A binder at this site on a helix-turn-helix transcriptional regulator from a Pseudobdellovibrionaceae bacterium faces a mixed, largely helical surface, where a few hydrophobic side chains lie among amides, a lysine and a run of carboxylates. It has to cover the nonpolar groups without stripping the charged ones of water and offering nothing in return. The binder here is a nanobody, and both chains are numbered sequentially, with no antibody numbering scheme. All structures and effects on binding described here are computed predictions, and none was measured.

Target sequence: MESILGSYLKQKRAVIGLSQSEVASHLGYSTAQYISNFERGVCQPSMKILARLAKLYKLNIDEFFDVVVEQQKQEIASYLYPKNKRKRSR

Starting nanobody: QVQLVESGGGLVRPGGSLRLSCAASGSNFVIYIMGWYRQAPGKQRELVARITLGGKTKYADSVKGRFTISRDNAKNAVYLQMNSLKPEDTAVYYCNAALDSYGTQQYWGQGTQVTVSS

In the starting model, Ile31 of the binder's CDR1 lies against target Ile4, Ser7 and Tyr8, while Asn28 hydrogen-bonds to target Ser7 and Ile33 meets target Glu63. Leu53 of CDR2 rests on target Val67 and Glu70. CDR3 reaches target Gln11, Lys12, Val15, Asn60 and Glu63, including a salt bridge from binder Asp100 to target Lys12. Every substitution is in the nanobody, and each mutant is built on and compared with the working design, the best one so far.

With Ser101→Tyr in CDR3, predicted affinity falls. The serine hydrogen-bonds to target Glu63 through both backbone and side chain. The mutant has no reliable modelled pose, so the tyrosine's contacts are unknown, though the ring may not fit this arrangement of the loops. Ser101 stays.

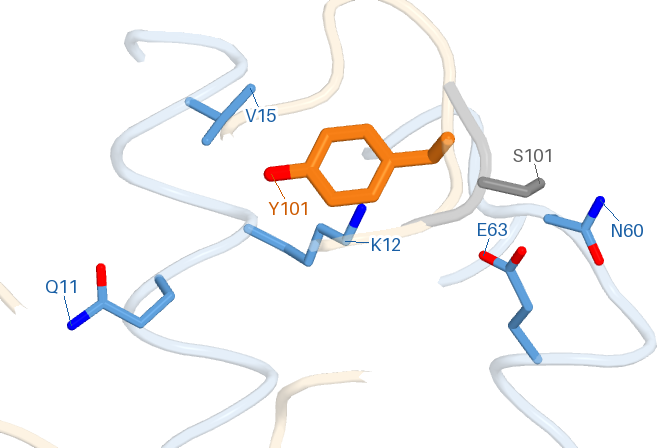
Ser101→Tyr overlaid on the earlier pose near target Asn60 and Glu63, with the old side chain in gray, the new one in orange and target residues in blue. The close-ups each come from a single predicted structure, whose polar contacts are dashed; the text goes by what most predictions agree on, which may be fewer bonds.

Ile31→Arg in CDR1 makes the nanobody much less likely to bind, by the model. The isoleucine covers target Ile4, Ser7 and Tyr8, and with arginine the complex cannot be placed with confidence. A long, charged side chain is probably a poor match for this largely nonpolar patch.

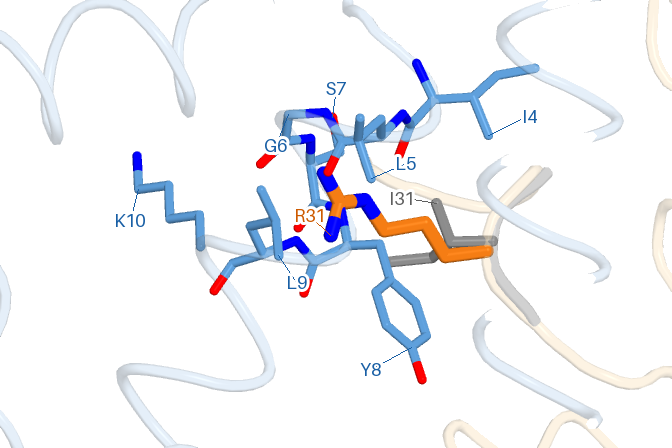
Ile31→Arg superimposed on the earlier pose, with target Ile4, Ser7 and Tyr8.

Tyr32→Leu, also in CDR1, gives a better predicted binder and becomes the working design. The tyrosine has no consistent target contact, whereas the leucine sits against target Glu63, and the pose shifts. Binder Ile31 leaves target Ile4 and Tyr8, and binder Ile33 leaves Glu63. In exchange, binder Val30 meets target Tyr8, Leu53 reaches target Ile4, and framework Asn73 hydrogen-bonds to target Glu70. The gain may owe more to this reseating than to the leucine's own contact.

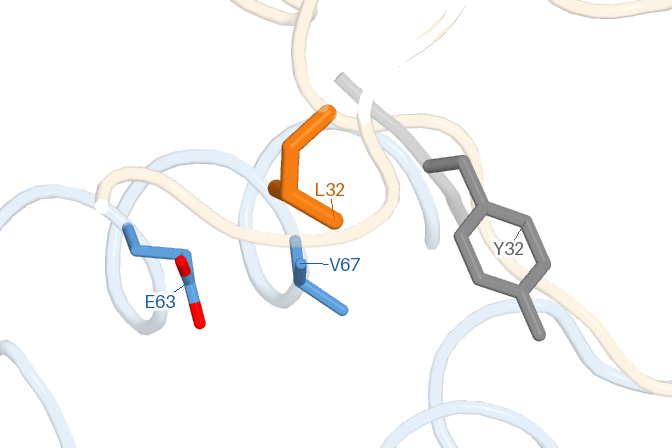
Tyr32→Leu with target Glu63 and Val67.

Leu53→Lys in CDR2 is predicted to diminish binding sharply. The leucine now spans target Ile4, Asp66, Val67 and Glu70, and the lysine mutant yields no dependable pose. Although two of these neighbors are acidic, a positive charge apparently cannot replace hydrophobic contact with Ile4 and Val67.

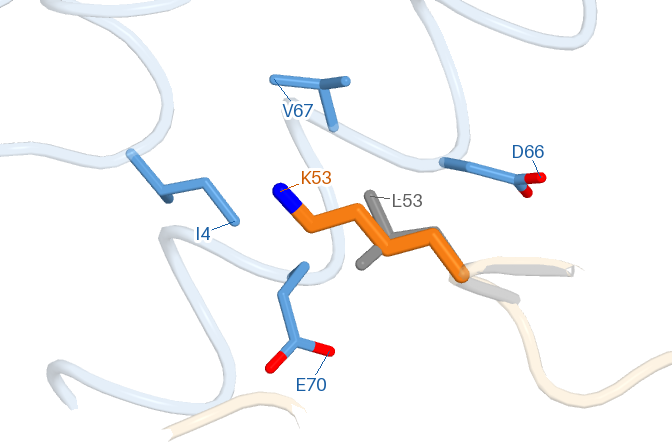
Leu53→Lys overlaid on the earlier pose among target Ile4, Asp66, Val67 and Glu70.

Predicted affinity is far lower with Phe29→Met in CDR1. The phenylalanine only grazes target Gln11, yet the model cannot settle on a complex once it is replaced. So small a contact does not explain the loss; an effect on loop shape is one possibility.

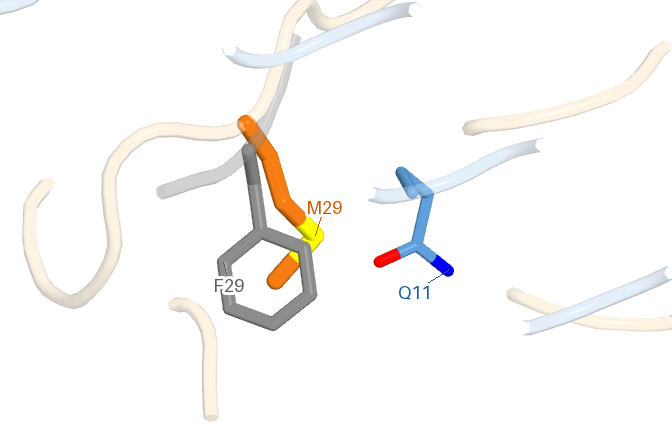
Phe29→Met superimposed on the earlier pose beside target Gln11.

Tyr102→Asp in CDR3 leaves predicted affinity about the same. The tyrosine lies against target Asn60 and hydrogen-bonds to it, while the aspartate makes no lasting contact. That interaction seems to contribute little on balance. The working design keeps Tyr102.

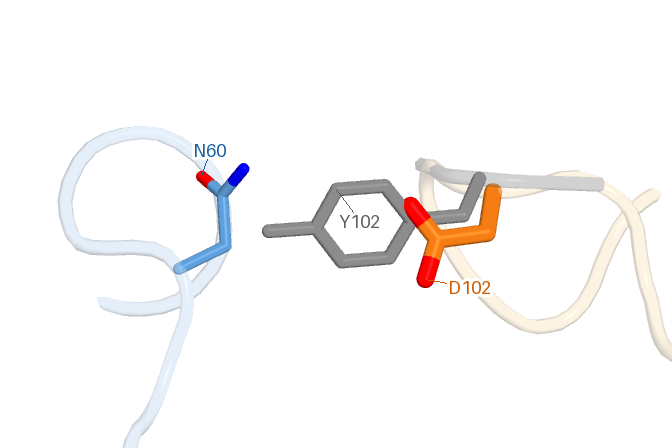
Tyr102→Asp near target Asn60.

The Ser101→Leu mutant is a poorer predicted binder. Leucine rests against target Asn60 and Glu63, but both of the serine's hydrogen bonds to Glu63 disappear. Nonpolar contact with these polar residues probably does not repay that loss, and the working design still carries only Tyr32→Leu.

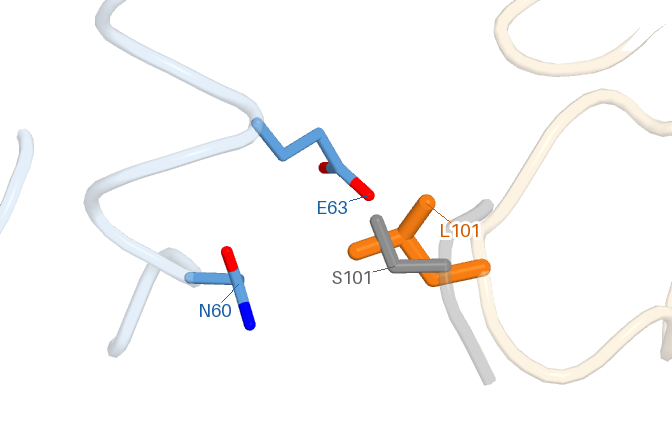
Ser101→Leu with target Asn60 and Glu63.

With Phe29→Met + Ser101→Tyr, predicted affinity rises, and both substitutions enter the working design. Met29 settles against target Gln11, which the phenylalanine only brushes. Tyr101 keeps the backbone hydrogen bond to target Glu63, lies along Asp62, Glu63 and Asp66, and trades the serine's side-chain bond to Glu63 for one to Asp66. A broad ring tipped with a hydrogen-bond donor plausibly suits this acidic stretch. Each substitution is unfavorable alone, but Ser101→Tyr was tested alone only before Tyr32→Leu shifted the pose. The gain could therefore reflect the new pose, cooperation within the pair, or both.

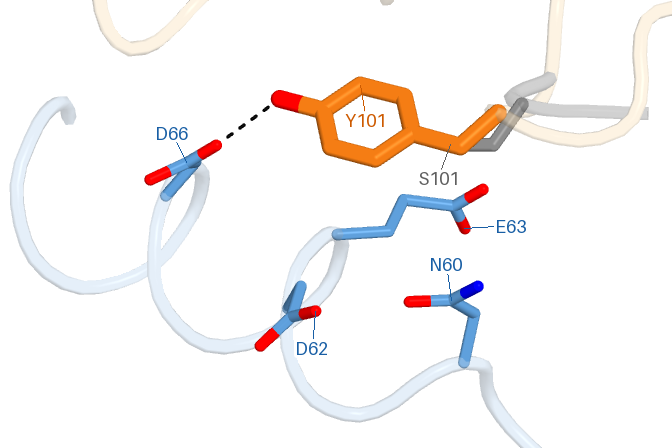
Ser101→Tyr in the double mutant, with target Asn60, Asp62, Glu63 and Asp66.

Leu32→Phe leaves the nanobody far less likely to bind, by the model. In the working design the leucine contacts target Tyr8 and Glu63; with phenylalanine, no credible pose emerges. Since leucine also outperforms the original tyrosine, an aromatic ring is probably too bulky or too rigid here.

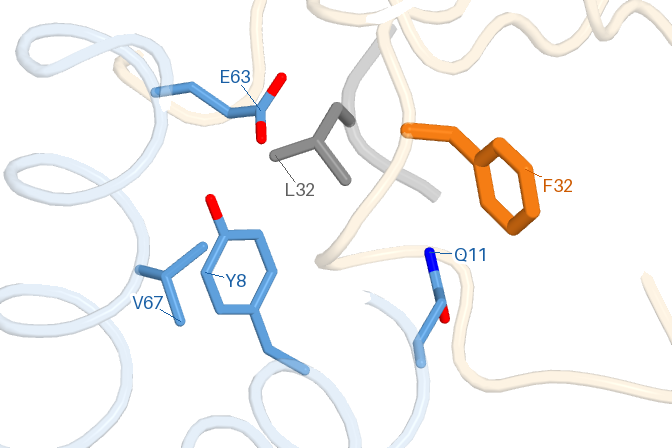
Leu32→Phe overlaid on the earlier pose, with target Tyr8, Gln11, Glu63 and Val67.

For Asn28→Trp + Tyr101→Lys, predicted affinity falls steeply. Binder Asn28 has only a marginal contact with target Ser7, and the tryptophan lies instead on target Lys10 and Gln11. Lys101 retains the backbone hydrogen bond to target Glu63 but rests against Asn60, giving up the tyrosine's packing along the acidic stretch and its bond to Asp66. No salt bridge appears. These losses are a plausible cause, although the two substitutions cannot be separated.

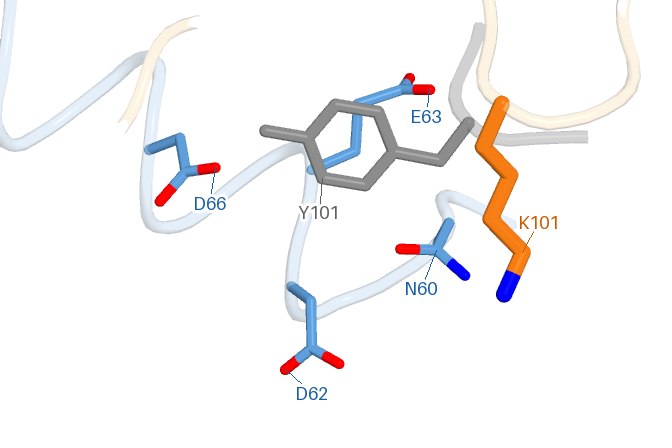
Tyr101→Lys in the double mutant, with target Asn60, Asp62, Glu63 and Asp66.

Tyr102→Asp, now made alongside Met29 and Tyr101, is predicted to boost binding and is carried forward. The tyrosine's packing and hydrogen bond with target Asn60 give way to a glancing contact. The contacts do not account for the gain. The same substitution is neutral in the earlier design, so its effect appears to depend on the surrounding sequence.

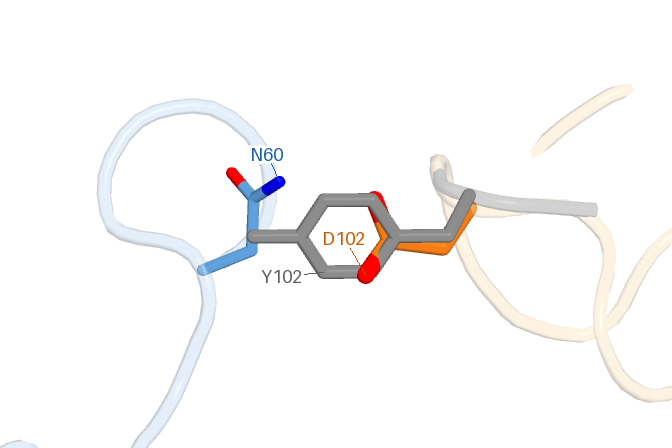
Tyr102→Asp beside target Asn60.

Predicted affinity is lower with Tyr101→Ile. The backbone hydrogen bond to target Glu63 survives, but isoleucine lies against Asn60 in place of Asp62, Glu63 and Asp66, and it has no hydroxyl to offer Asp66. This single substitution suggests that the tyrosine side chain itself matters in the present pose.

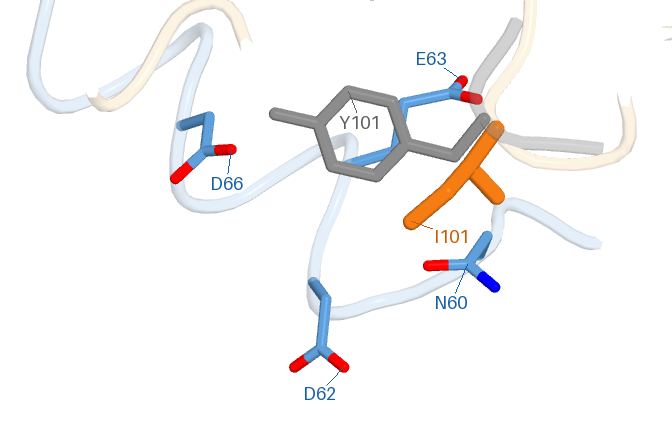
Tyr101→Ile with target Asn60, Asp62, Glu63 and Asp66.

Val30→Ser + Tyr101→Trp produces a much poorer predicted binder. Binder Val30 covers target Ile4, Ser7 and Tyr8 and makes a backbone hydrogen bond to Gln11, while Tyr101 holds the acidic stretch. The mutant's placement is too uncertain to assign contacts. Serine offers less nonpolar surface, and tryptophan is larger than tyrosine and lacks its hydroxyl, so either or both could be responsible.

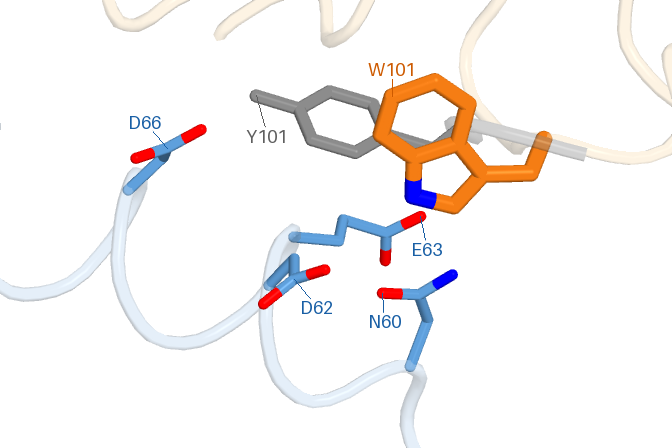
Tyr101→Trp from the double mutant, superimposed on the earlier pose near target Asn60, Asp62, Glu63 and Asp66.

Val30→Ile is predicted to diminish binding. Isoleucine meets the same target residues as valine, Ile4, Ser7 and Tyr8, and keeps the backbone hydrogen bond to Gln11. The contacts thus leave the decline unexplained, though one extra carbon may crowd a close fit.

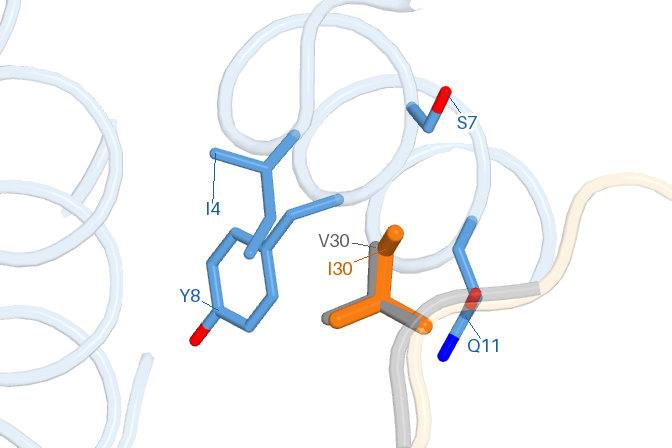
Val30→Ile with target Ile4, Ser7, Tyr8 and Gln11.

With Val30→Met, predicted affinity is much lower. Methionine keeps only the contact with target Ile4, losing Ser7, Tyr8 and the backbone bond to Gln11. Elsewhere, binder Leu32 gains target Val67, while binder Leu53 loses target Ile4. Together with the isoleucine result, this suggests that position 30 has little room for anything larger than valine.

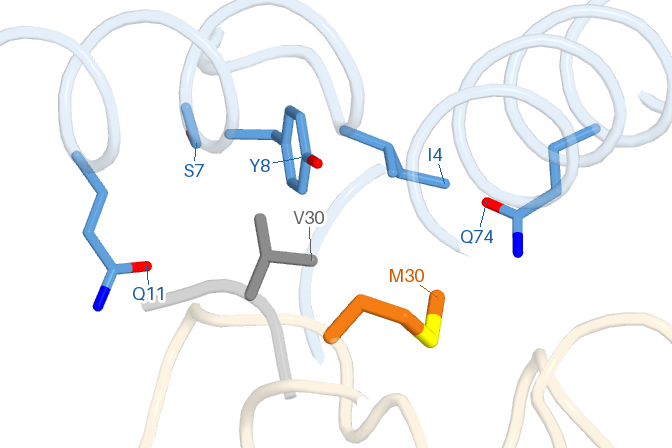
Val30→Met with target Ile4, Ser7, Tyr8, Gln11 and Gln74.

Asp102→Lys leaves predicted affinity essentially unchanged. Both side chains make only faint contact with target Asn60. Because reversing the charge matters so little, the earlier gain at this position more likely comes from removing tyrosine than from adding a carboxylate. Asp102 remains in the working design.

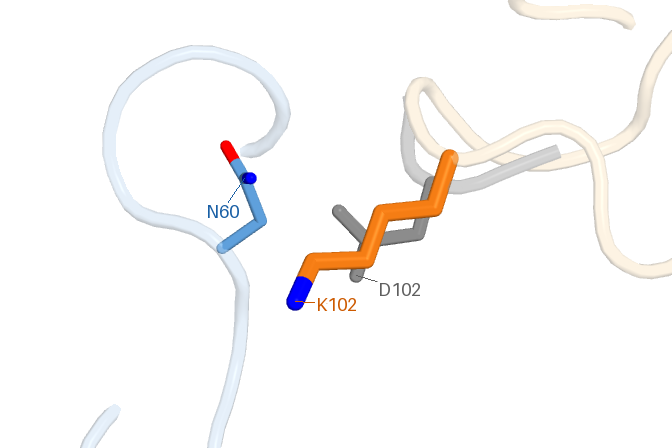
Asp102→Lys near target Asn60.

The Leu53→Asp + Tyr101→Asn mutant is far less likely to bind, by the model. Leu53 bridges target Ile4, Asp66, Val67 and Glu70, and Tyr101 lines Asp62, Glu63 and Asp66; without them, no trustworthy pose is found. Aspartate would put a negative charge beside two carboxylates, and asparagine may be too short to reach Asp66. The share due to each is unknown.

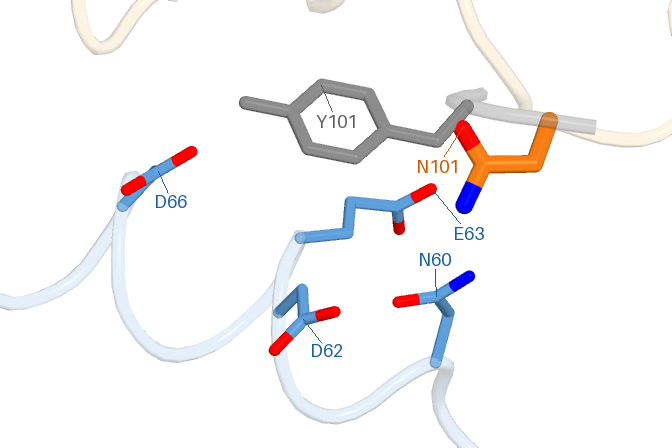
Tyr101→Asn from the double mutant, overlaid on the earlier pose with target Asn60, Asp62, Glu63 and Asp66.

The best design overall carries Phe29→Met + Tyr32→Leu + Ser101→Tyr + Tyr102→Asp. Its predicted affinity is far higher than that of the starting nanobody, and its interface is modelled with confidence.

Final sequence: QVQLVESGGGLVRPGGSLRLSCAASGSNMVILIMGWYRQAPGKQRELVARITLGGKTKYADSVKGRFTISRDNAKNAVYLQMNSLKPEDTAVYYCNAALDYDGTQQYWGQGTQVTVSS

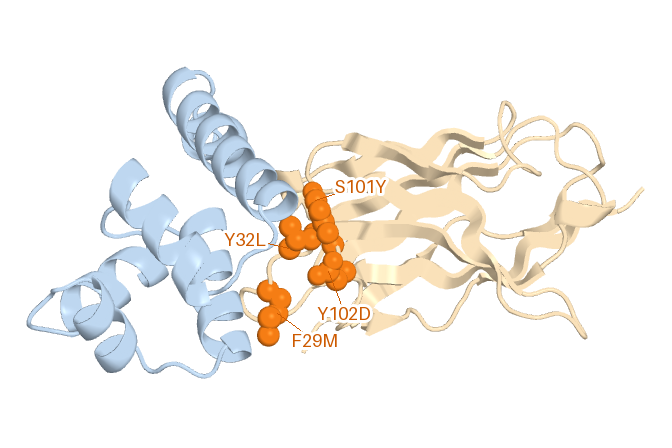
The whole final complex, with the target in pale blue, the binder in pale orange and side chains that differ from the start as orange spheres.

For this target, the predictions favor compact aliphatic side chains over the nonpolar patch and a tyrosine along the acidic stretch. Binder position 30 is best as valine, covering target Ile4, Ser7 and Tyr8 with a backbone hydrogen bond to Gln11. Position 32 suits leucine against target Tyr8 and Glu63, and position 53 suits leucine across target Ile4, Asp66, Val67 and Glu70. Tyr101 lies along target Asp62, Glu63 and Asp66, hydrogen-bonding to the latter two, but its advantage is seen only together with Leu32 and Met29, which rests on target Gln11. Framework Asn73 adds a hydrogen bond to target Glu70, though it is never varied. Position 102 accepts either charge and needs no firm hold on target Asn60.

The predictions disfavor larger side chains at binder position 30, aromatic rings at 32, aliphatic replacements at 101 and, in the starting pose, arginine at 31. Charges at 53 also fare badly, with lysine tested alone and aspartate only in a pair. Despite the target's many carboxylates, no added positive charge improves predicted binding, so fit and well-placed hydrogen bonds appear to count for more than opposite charge.